Mutating a nanobody against ribosomal protein bL21

The target was large ribosomal subunit protein bL21 from the Terrabacteria group, possibly one domain of it: MAYAIIETGGKQLRVEPGRFYDVERLPIEPEGTIDLEQVLLVQTDSQVHVGQPYVSGAVVSGTVMEHRRGPKVIVYKMRPKKKTRRKKGHRQELTRIMINEIRLNGESLGG

The starting nanobody (both chains numbered sequentially): QVQLVESGGGLVQTGGSLRLSCAASGRTDDIYIMGWFRQAPGKEREFVSSINWSGGGTFYANSVKGRFTISRDNAKNTVYLQMNSLKAEDTAVYYCAATRLVKRGGRYVISEYYWGQGTQVTVSS

Modelled complex:
């Protein structure tokens, strides 16, 4: 089975066809398709292709499933006694994408 | 194409603060993420912080969380990095970076990063 490591928003994600993953919010409606060219590594059944930093000719394609907000992050800080201090959660705006396939030089690598 | 120009680097004492700026020009109407990476001598470039251009969401590397704040000014196509409580370990060349979300033949593509020239930040004790 093939997988790829992609770079998104300063993070690395190990992705496989047929699985979904959350990335930073994309301005694309659900069912829209997207190609991700920031591919750091592609693993095939027989070979590993390591990018410098990106694997030339590698593309990971996906479909937008939904837009969502990540878990609320509670910042616990020692705050001086001050009434105007409020607990405010910060949630990242995310887009869930289904990974459709991994291509290398135009050839689908599974999925 | 996107051109990125950093400014605001310099020499500062431990515990001090600096504010970096990065102005984008050229094809800026489809910027997806802008942010900052840094590279210390002999080390690989590492992620520092980013901001999603449309929604304003921010991400931070664990090493800078709580000390650095990224922000943007959409009218000026500019991203800022406020760096507080600076440590010797923060010494590096700071690079502005941006990705675009482009439409090619009816498909959306997230581009490779565009990079600025870098600005030196030196934190001395």
């Amino acid at each position: 089975m093939a997988y790829a490591i992609i770079e998104t928003g300063g993070k690395q994600l190990r992705v496989e066809p047929g699985r979904f993953y959350d990335v930073e919010r994309l301005p694309i409606e659900p069912e829209g398709t997207i190609d991700l060219e920031q591919v750091l590594l592609v693993q095939t059944d027989s070979q590993v292709h390591v990018g410098q930093p990106y694997v030339s000719g590698a593309v990971v394609s996906g479909t937008v499933m939904e837009h969502r907000r990540g878990p609320k992050v509670i910042v616990y800080k020692m705050r001086p006694k001050k009434k105007t201090r409020r607990k405010k959660g910060h949630r990242q705006e995310l887009t869930r994408i289904m990974i459709n396939e991994i291509r290398l030089n135009g050839e689908s690598l599974g999925g | 194409q996107v051109q990125l120009v950093e400014s605001g680097g310099g020499l500062v004492q431990t515990g001090g603060s600096l504010r970096l700026s990065c102005a984008a020009s050229g094809r800026t109407d489809d910027i997806y993420i802008m942010g900052w990476f840094r590279q210390a001598p002999g080390k690989e470039r590492e992620f520092v912080s980013s901001i999603n251009w449309s929604g304003g969401g921010t991400f931070y590397a664990n090493s800078v969380k709580g000390r650095f704040t990224i922000s943007r000014d959409n009218a000026k196509n500019t991203v800022y990095l406020q760096m507080n409580s600076l440590k010797a370990e923060d010494t590096a060349v700071y690079y502005c970076a941006a990705t675009r979300l482009v439409k090619r033949g009816g498909r959306y593509v997230i581009s490779e990063y565009y990079w600025g020239q870098g600005t030196q930040v030196t934190v001395s004790s």

All structures and outcomes here are computed rather than measured, so real binding may differ.

1. The first variant combined the nanobody mutations p.Tyr32His and p.Leu101Thr, and it underperformed the starting design in silico. Tyr32, in CDR1, had hydrogen bonded to the backbone of target Glu24 and rested against target Leu26. Leu101, in CDR3, had covered the target's Leu26, Pro27, Ile28 and Ile34. The variant could not be placed reliably. Smaller, more polar side chains probably suited this hydrophobic patch poorly, though either mutation could have been responsible.

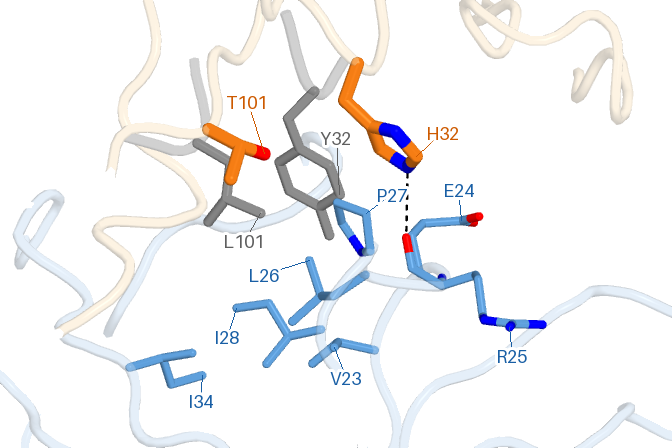
The p.Leu101Thr and p.Tyr32His sites near target Glu24, Leu26, Pro27, Ile28 and Ile34, with old side chains gray, new ones orange and target residues blue. In every panel, a dashed line is a polar contact in that particular model; some don't hold up in repeat predictions, and the text doesn't count them.

2. With p.Tyr32Lys and p.Thr58Tyr, the nanobody was predicted to bind worse, and the starting design remained the running best. Thr58, in CDR2, had only grazed target Gln92, whereas Tyr32 had supplied a hydrogen bond and a flat ring against target Leu26. A flexible lysine may have been a poor substitute, but the pose was too uncertain to show what either new residue did.

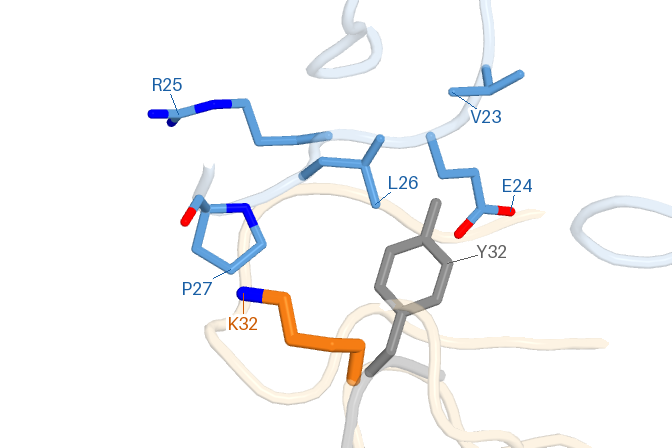
The p.Tyr32Lys site, overlaid on the earlier design's pose, beside target Val23 to Pro27.

3. Pairing p.Ile33Glu with p.Leu101Glu was disfavored by the calculation. Ile33, in CDR1, had leaned on target Glu24, and Leu101 had lain on the hydrophobic patch around target Ile28. No dependable binding mode emerged. Burying a carboxylate on that patch would be costly, and another beside Glu24 could be repelled, but this pair could not separate those explanations.

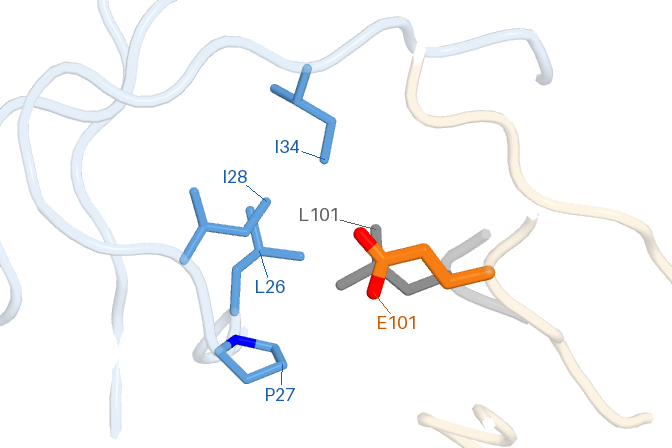
The p.Leu101Glu site, superimposed on the earlier design's pose, with target Leu26, Pro27, Ile28 and Ile34.

4. The variant carrying p.Ser54Phe and p.Ile110Leu came out ahead in the prediction and became the running best. Ser54, in CDR2, had lacked a steady partner, while the phenylalanine reached target Pro27, a natural surface for an aromatic ring. In CDR3, Leu110 gave up isoleucine's contact with target Ile34, kept the one with Leu36, and extended the backbone pairing from target Asp35 to Glu37. Nanobody Thr99 also gained a hydrogen bond to target Gln38. Either mutation could have driven the gain.

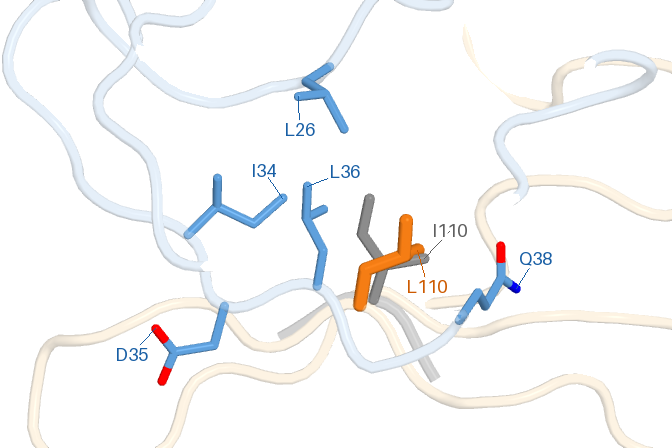
The p.Ile110Leu site among target Leu26, Ile34, Asp35, Leu36 and Gln38.

5. On its own, p.Tyr32Arg was expected to reduce affinity sharply. The tyrosine had bonded to the backbone of target Glu24 and nestled against that residue and Leu26; with arginine, the complex had no trustworthy pose. A positive charge near a glutamate can look attractive, but this site seemed to depend on tyrosine's shape and hydrogen bonding.

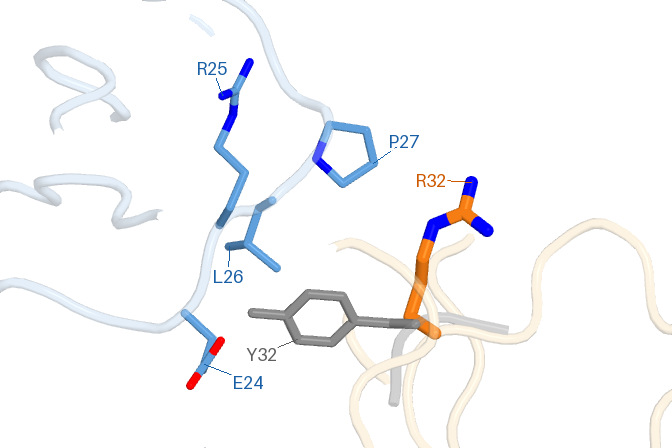
The p.Tyr32Arg site next to target Glu24, Arg25, Leu26 and Pro27.

6. Next came p.Tyr32Phe with p.Tyr113Ser, which came out behind the running best in the prediction. Phenylalanine preserved the ring at position 32 but lacked the hydroxyl, the likely donor to the target Glu24 backbone. In CDR3, serine was probably too short to replace Tyr113 against target Glu7 and Gln38. The placement was unreliable, and the cost of losing the hydroxyl alone stayed unknown.

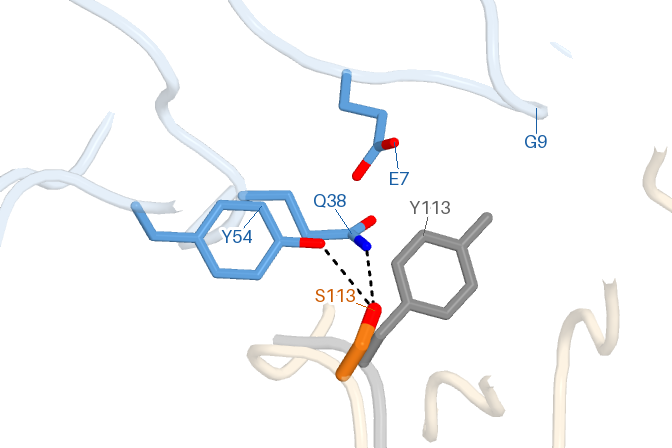
The p.Tyr113Ser site with target Glu7, Gly9, Gln38 and Tyr54.

7. Together, p.Val109Ser and p.Tyr113Leu underperformed by a wide margin in silico. Val109 had lain against target Asp35 and Glu37, within the CDR3 stretch that paired with the target backbone. Serine favors an extended strand less than valine does, and leucine offered nothing polar to Tyr113's former neighbors, target Glu7 and Gln38. Both explanations remained tentative, since no convincing pose was found.

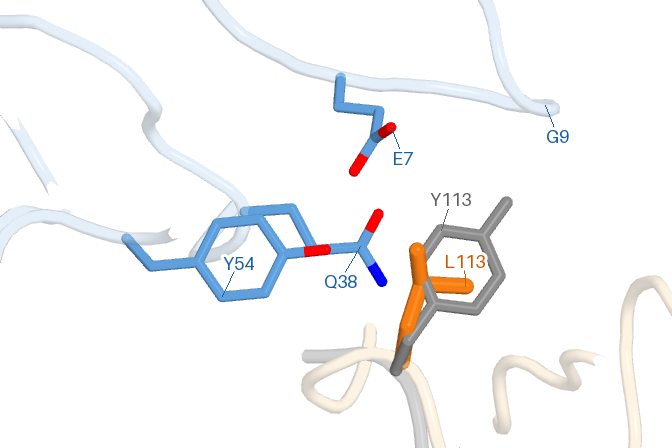
The p.Tyr113Leu site alongside target Glu7, Gly9, Gln38 and Tyr54.

8. The combination of p.Gly55Ser and p.Ser111Thr was predicted to bind better, and both mutations were carried forward. Gly55, in CDR2, had made no consistent contact, but serine met target Arg25 and Glu93, and neighboring nanobody Phe54 now touched Arg25 too. Thr111 retained serine's backbone hydrogen bond to target Gln38. Its beta-branching may have steadied the extended CDR3, although the visible gains were in CDR2.

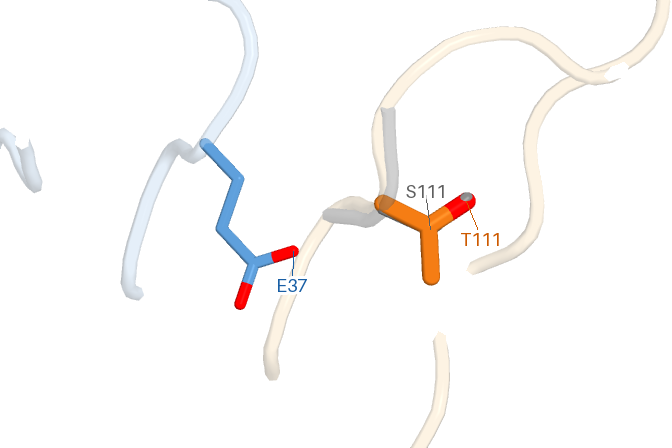
The p.Ser111Thr site beside target Glu37.

9. The calculation strongly disfavored p.Tyr32Asp with p.Phe54Leu. In the running best, Tyr32 had spanned target Arg25, Leu26 and Pro27 while bonding to the Glu24 backbone, and Phe54 had covered Arg25 and Pro27. The variant removed both rings from this loop and had no well-defined binding mode. A short, charged aspartate presumably could reproduce neither the tyrosine's packing nor its hydrogen bond donation.

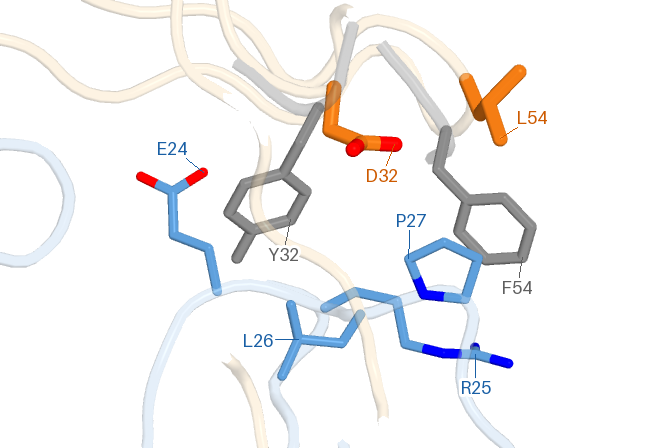
The p.Tyr32Asp and p.Phe54Leu sites, laid over the earlier design's pose, near target Glu24 to Pro27.

10. The single mutation p.Glu112Gln was expected to enhance affinity, giving a new running best. Glu112, in CDR3, had sat against target Glu37 and Tyr54. Glutamine kept those contacts and added a hydrogen bond to the Glu37 backbone. The amide probably helped by removing a negative charge beside an acidic residue and supplying a donor, with almost no change in size.

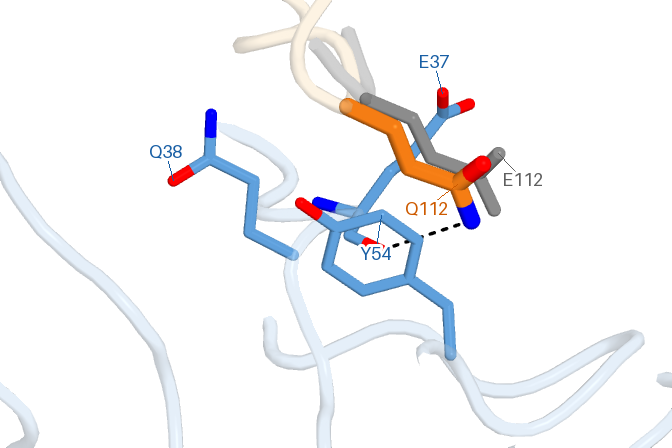
The p.Glu112Gln site with target Glu37, Gln38 and Tyr54.

11. A variant with p.Ile33Glu and p.Thr99Ser outperformed the running best in silico and replaced it. Glu33 put a like charge near target Glu24, where isoleucine had simply packed, and Ser99, in CDR3, only brushed target Gln38, to which threonine had hydrogen bonded. Neither local change explained the result. Elsewhere, nanobody Asn52, Phe59 and Tyr113 gained contacts with target Glu24, Gly9 and Tyr54, respectively, while Leu101 left target Ile34 and Tyr113 left target Glu7. The interface may have settled differently. Since Glu33 was tolerated here, p.Leu101Glu became the likelier culprit in variant 3.

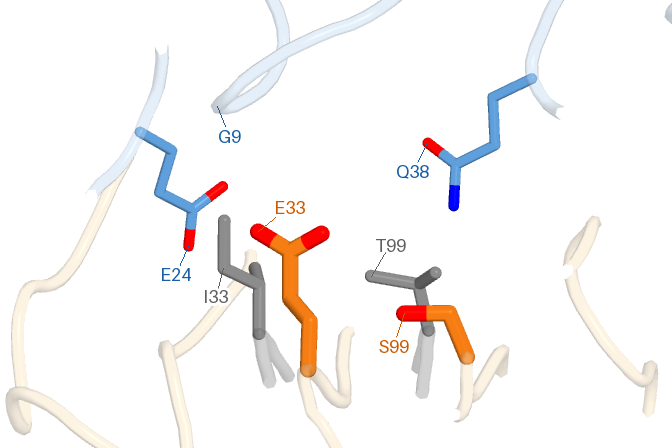
The p.Ile33Glu and p.Thr99Ser sites near target Gly9, Glu24 and Gln38.

12. Introducing p.Gly106Arg made essentially no difference to the prediction, and the mutation was not kept. Glycine at this CDR3 position had no stable target contact, and arginine merely skimmed target Thr33. The side chain probably stayed mostly in solvent, where its charge had little to offer.

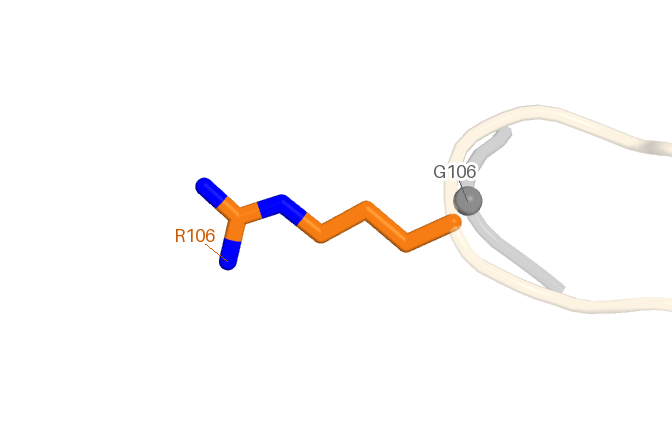
The p.Gly106Arg site, with no target residue near enough to be drawn.

13. With p.Ser99Ile and p.Tyr108Leu, the design came out behind in the prediction. Ile99 made fuller contact with target Gln38 than serine had. Leu108, in CDR3, kept tyrosine's contact with target Ile28 and its backbone bond to Asp35, but lost the Ile34 contact and the backbone bond to Thr33. Nanobody Asn52 also lost its hydrogen bond to the target Arg25 backbone. Thinner coverage at 108 or extra bulk at 99 may have loosened the fit.

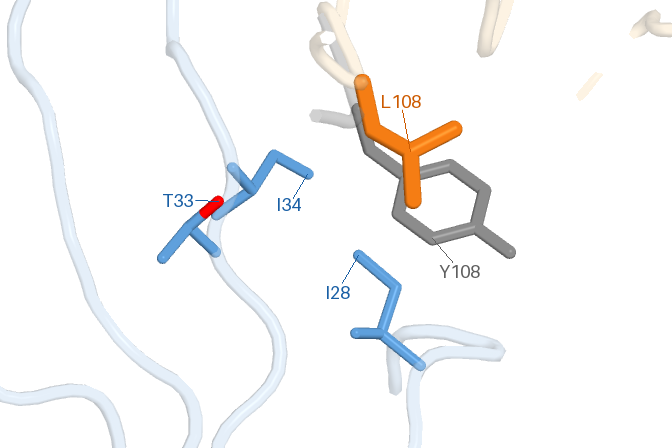
The p.Tyr108Leu site beside target Ile28, Thr33 and Ile34.

14. Restoring two starting residues through p.Ser99Thr and p.Leu110Ile gave a variant predicted to bind much worse. Thr99, like serine, hardly reached target Gln38. Ile110 kept the backbone pairing and the target Leu36 contact, and even added target Leu26 and Ile34. However, nanobody Tyr32 lost its packing against target Glu24, Arg25 and Pro27. The branched side chains may have shifted the nanobody, gaining local contact at CDR1's expense.

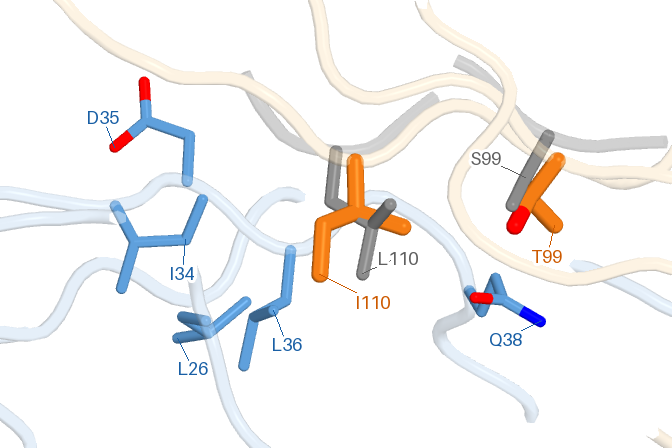
The p.Leu110Ile and p.Ser99Thr sites with target Leu26, Ile34, Asp35, Leu36 and Gln38.

15. The p.Arg107His variant performed about level with the running best in silico, so arginine stayed. Arg107, in CDR3, had formed a salt bridge with target Asp35 and hydrogen bonds to target Thr33 and Ser61. Histidine simply rested against Thr33 and Asp35. Those polar bonds apparently contributed little overall, as often happens where water can compete for them.

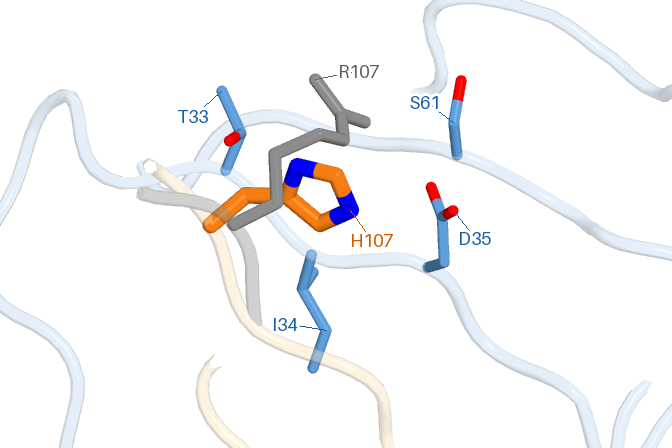
The p.Arg107His site near target Thr33, Ile34, Asp35 and Ser61.

16. The calculation favored p.Ser55Gly with p.Tyr113Arg, and this variant became the running best. Returning to glycine removed serine's contact with target Arg25 and left only a glancing one with Glu93. Tyr113 had lain against target Gln38 and Tyr54; arginine formed a salt bridge with target Glu7 and both packed against and hydrogen bonded to Tyr54. Its reach and charge were the more plausible source of the gain, consistent with the poorer variants containing serine or leucine there, though it was never tested alone.

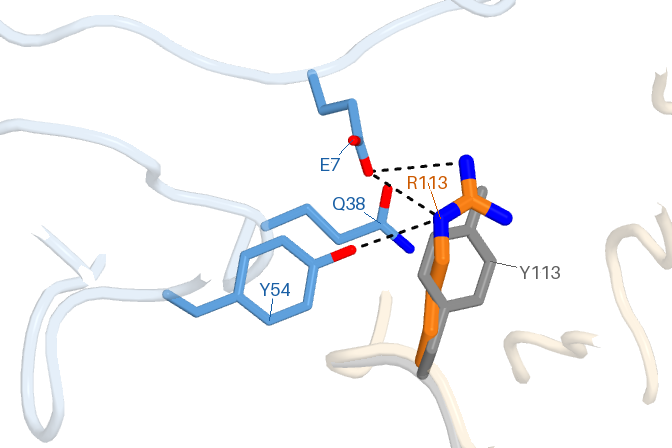
The p.Tyr113Arg site among target Glu7, Gln38 and Tyr54.

17. By itself, p.Leu110Phe was expected to reduce affinity greatly. Phenylalanine retained leucine's backbone bonds to target Asp35 and Glu37 and its Leu36 contact, and also reached target Gln38. Nanobody Phe54 and Ser99 gained contacts too, but Tyr32 no longer packed against target Glu24 and Arg25. As in variant 14, a different shape at position 110 may have disturbed the seating of CDR1.

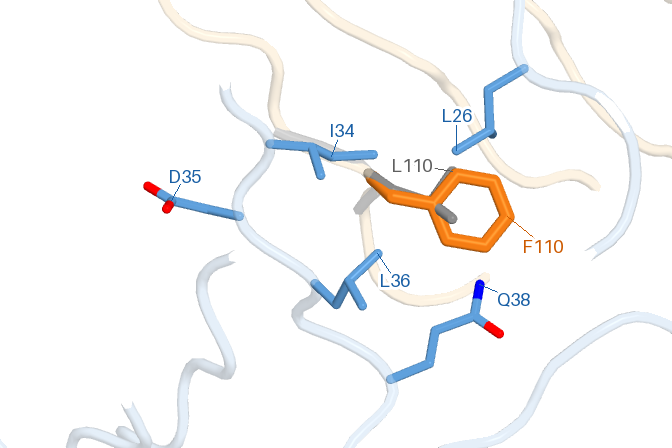
The p.Leu110Phe site with target Leu26, Ile34, Asp35, Leu36 and Gln38.

Variant 16 was the best overall. It had a confidently modelled interface and was predicted to bind far better than the starting design, carrying p.Ile33Glu, p.Ser54Phe, p.Thr99Ser, p.Ile110Leu, p.Ser111Thr, p.Glu112Gln and p.Tyr113Arg.

Its sequence was: QVQLVESGGGLVQTGGSLRLSCAASGRTDDIYEMGWFRQAPGKEREFVSSINWFGGGTFYANSVKGRFTISRDNAKNTVYLQMNSLKAEDTAVYYCAASRLVKRGGRYVLTQRYWGQGTQVTVSS

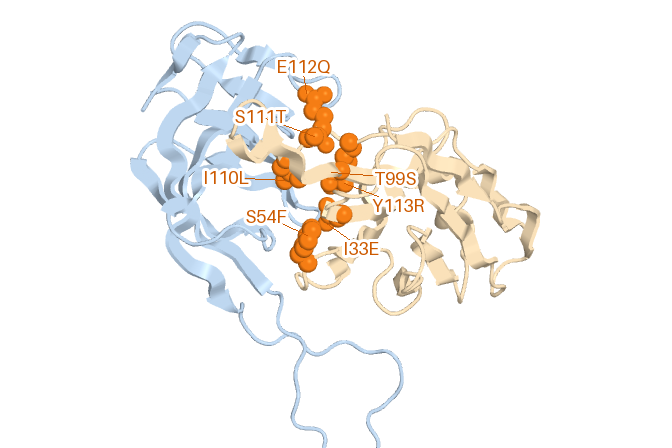
The whole final complex, with the target pale blue, the nanobody pale orange and side chains that differ from the start as orange spheres.

Against this target, the predictions favored a nanobody that covered the surface from target Glu24 to Ile28 with rings and hydrophobic side chains. Tyr32 was central, providing both packing and backbone hydrogen bonds, and every variant that replaced it lost its reliable pose. Phe54 against target Pro27 and Leu101 against Pro27 and Ile28 completed that cover, although neither was tested alone.

The predictions also favored a CDR3 paired with the target backbone from Asp35 to Gln38, with Tyr108 over target Ile28 and Ile34, Val109 and Thr111 along the strand, and leucine at 110 against target Leu36. Near target Glu37 and Glu7, the preferred residues were a neutral amide at 112 and a long, positive side chain at 113. Position 99 fared best as a small serine, though only in combinations, and positions 106 and 107 tolerated the substitutions tried.

The calculations argued against replacing Tyr32, putting polar or charged residues at 101, keeping an acid at 112, shortening 113, or enlarging 110 to phenylalanine. Extra local contacts were a poor bargain whenever Tyr32 lost some of its hold on the target.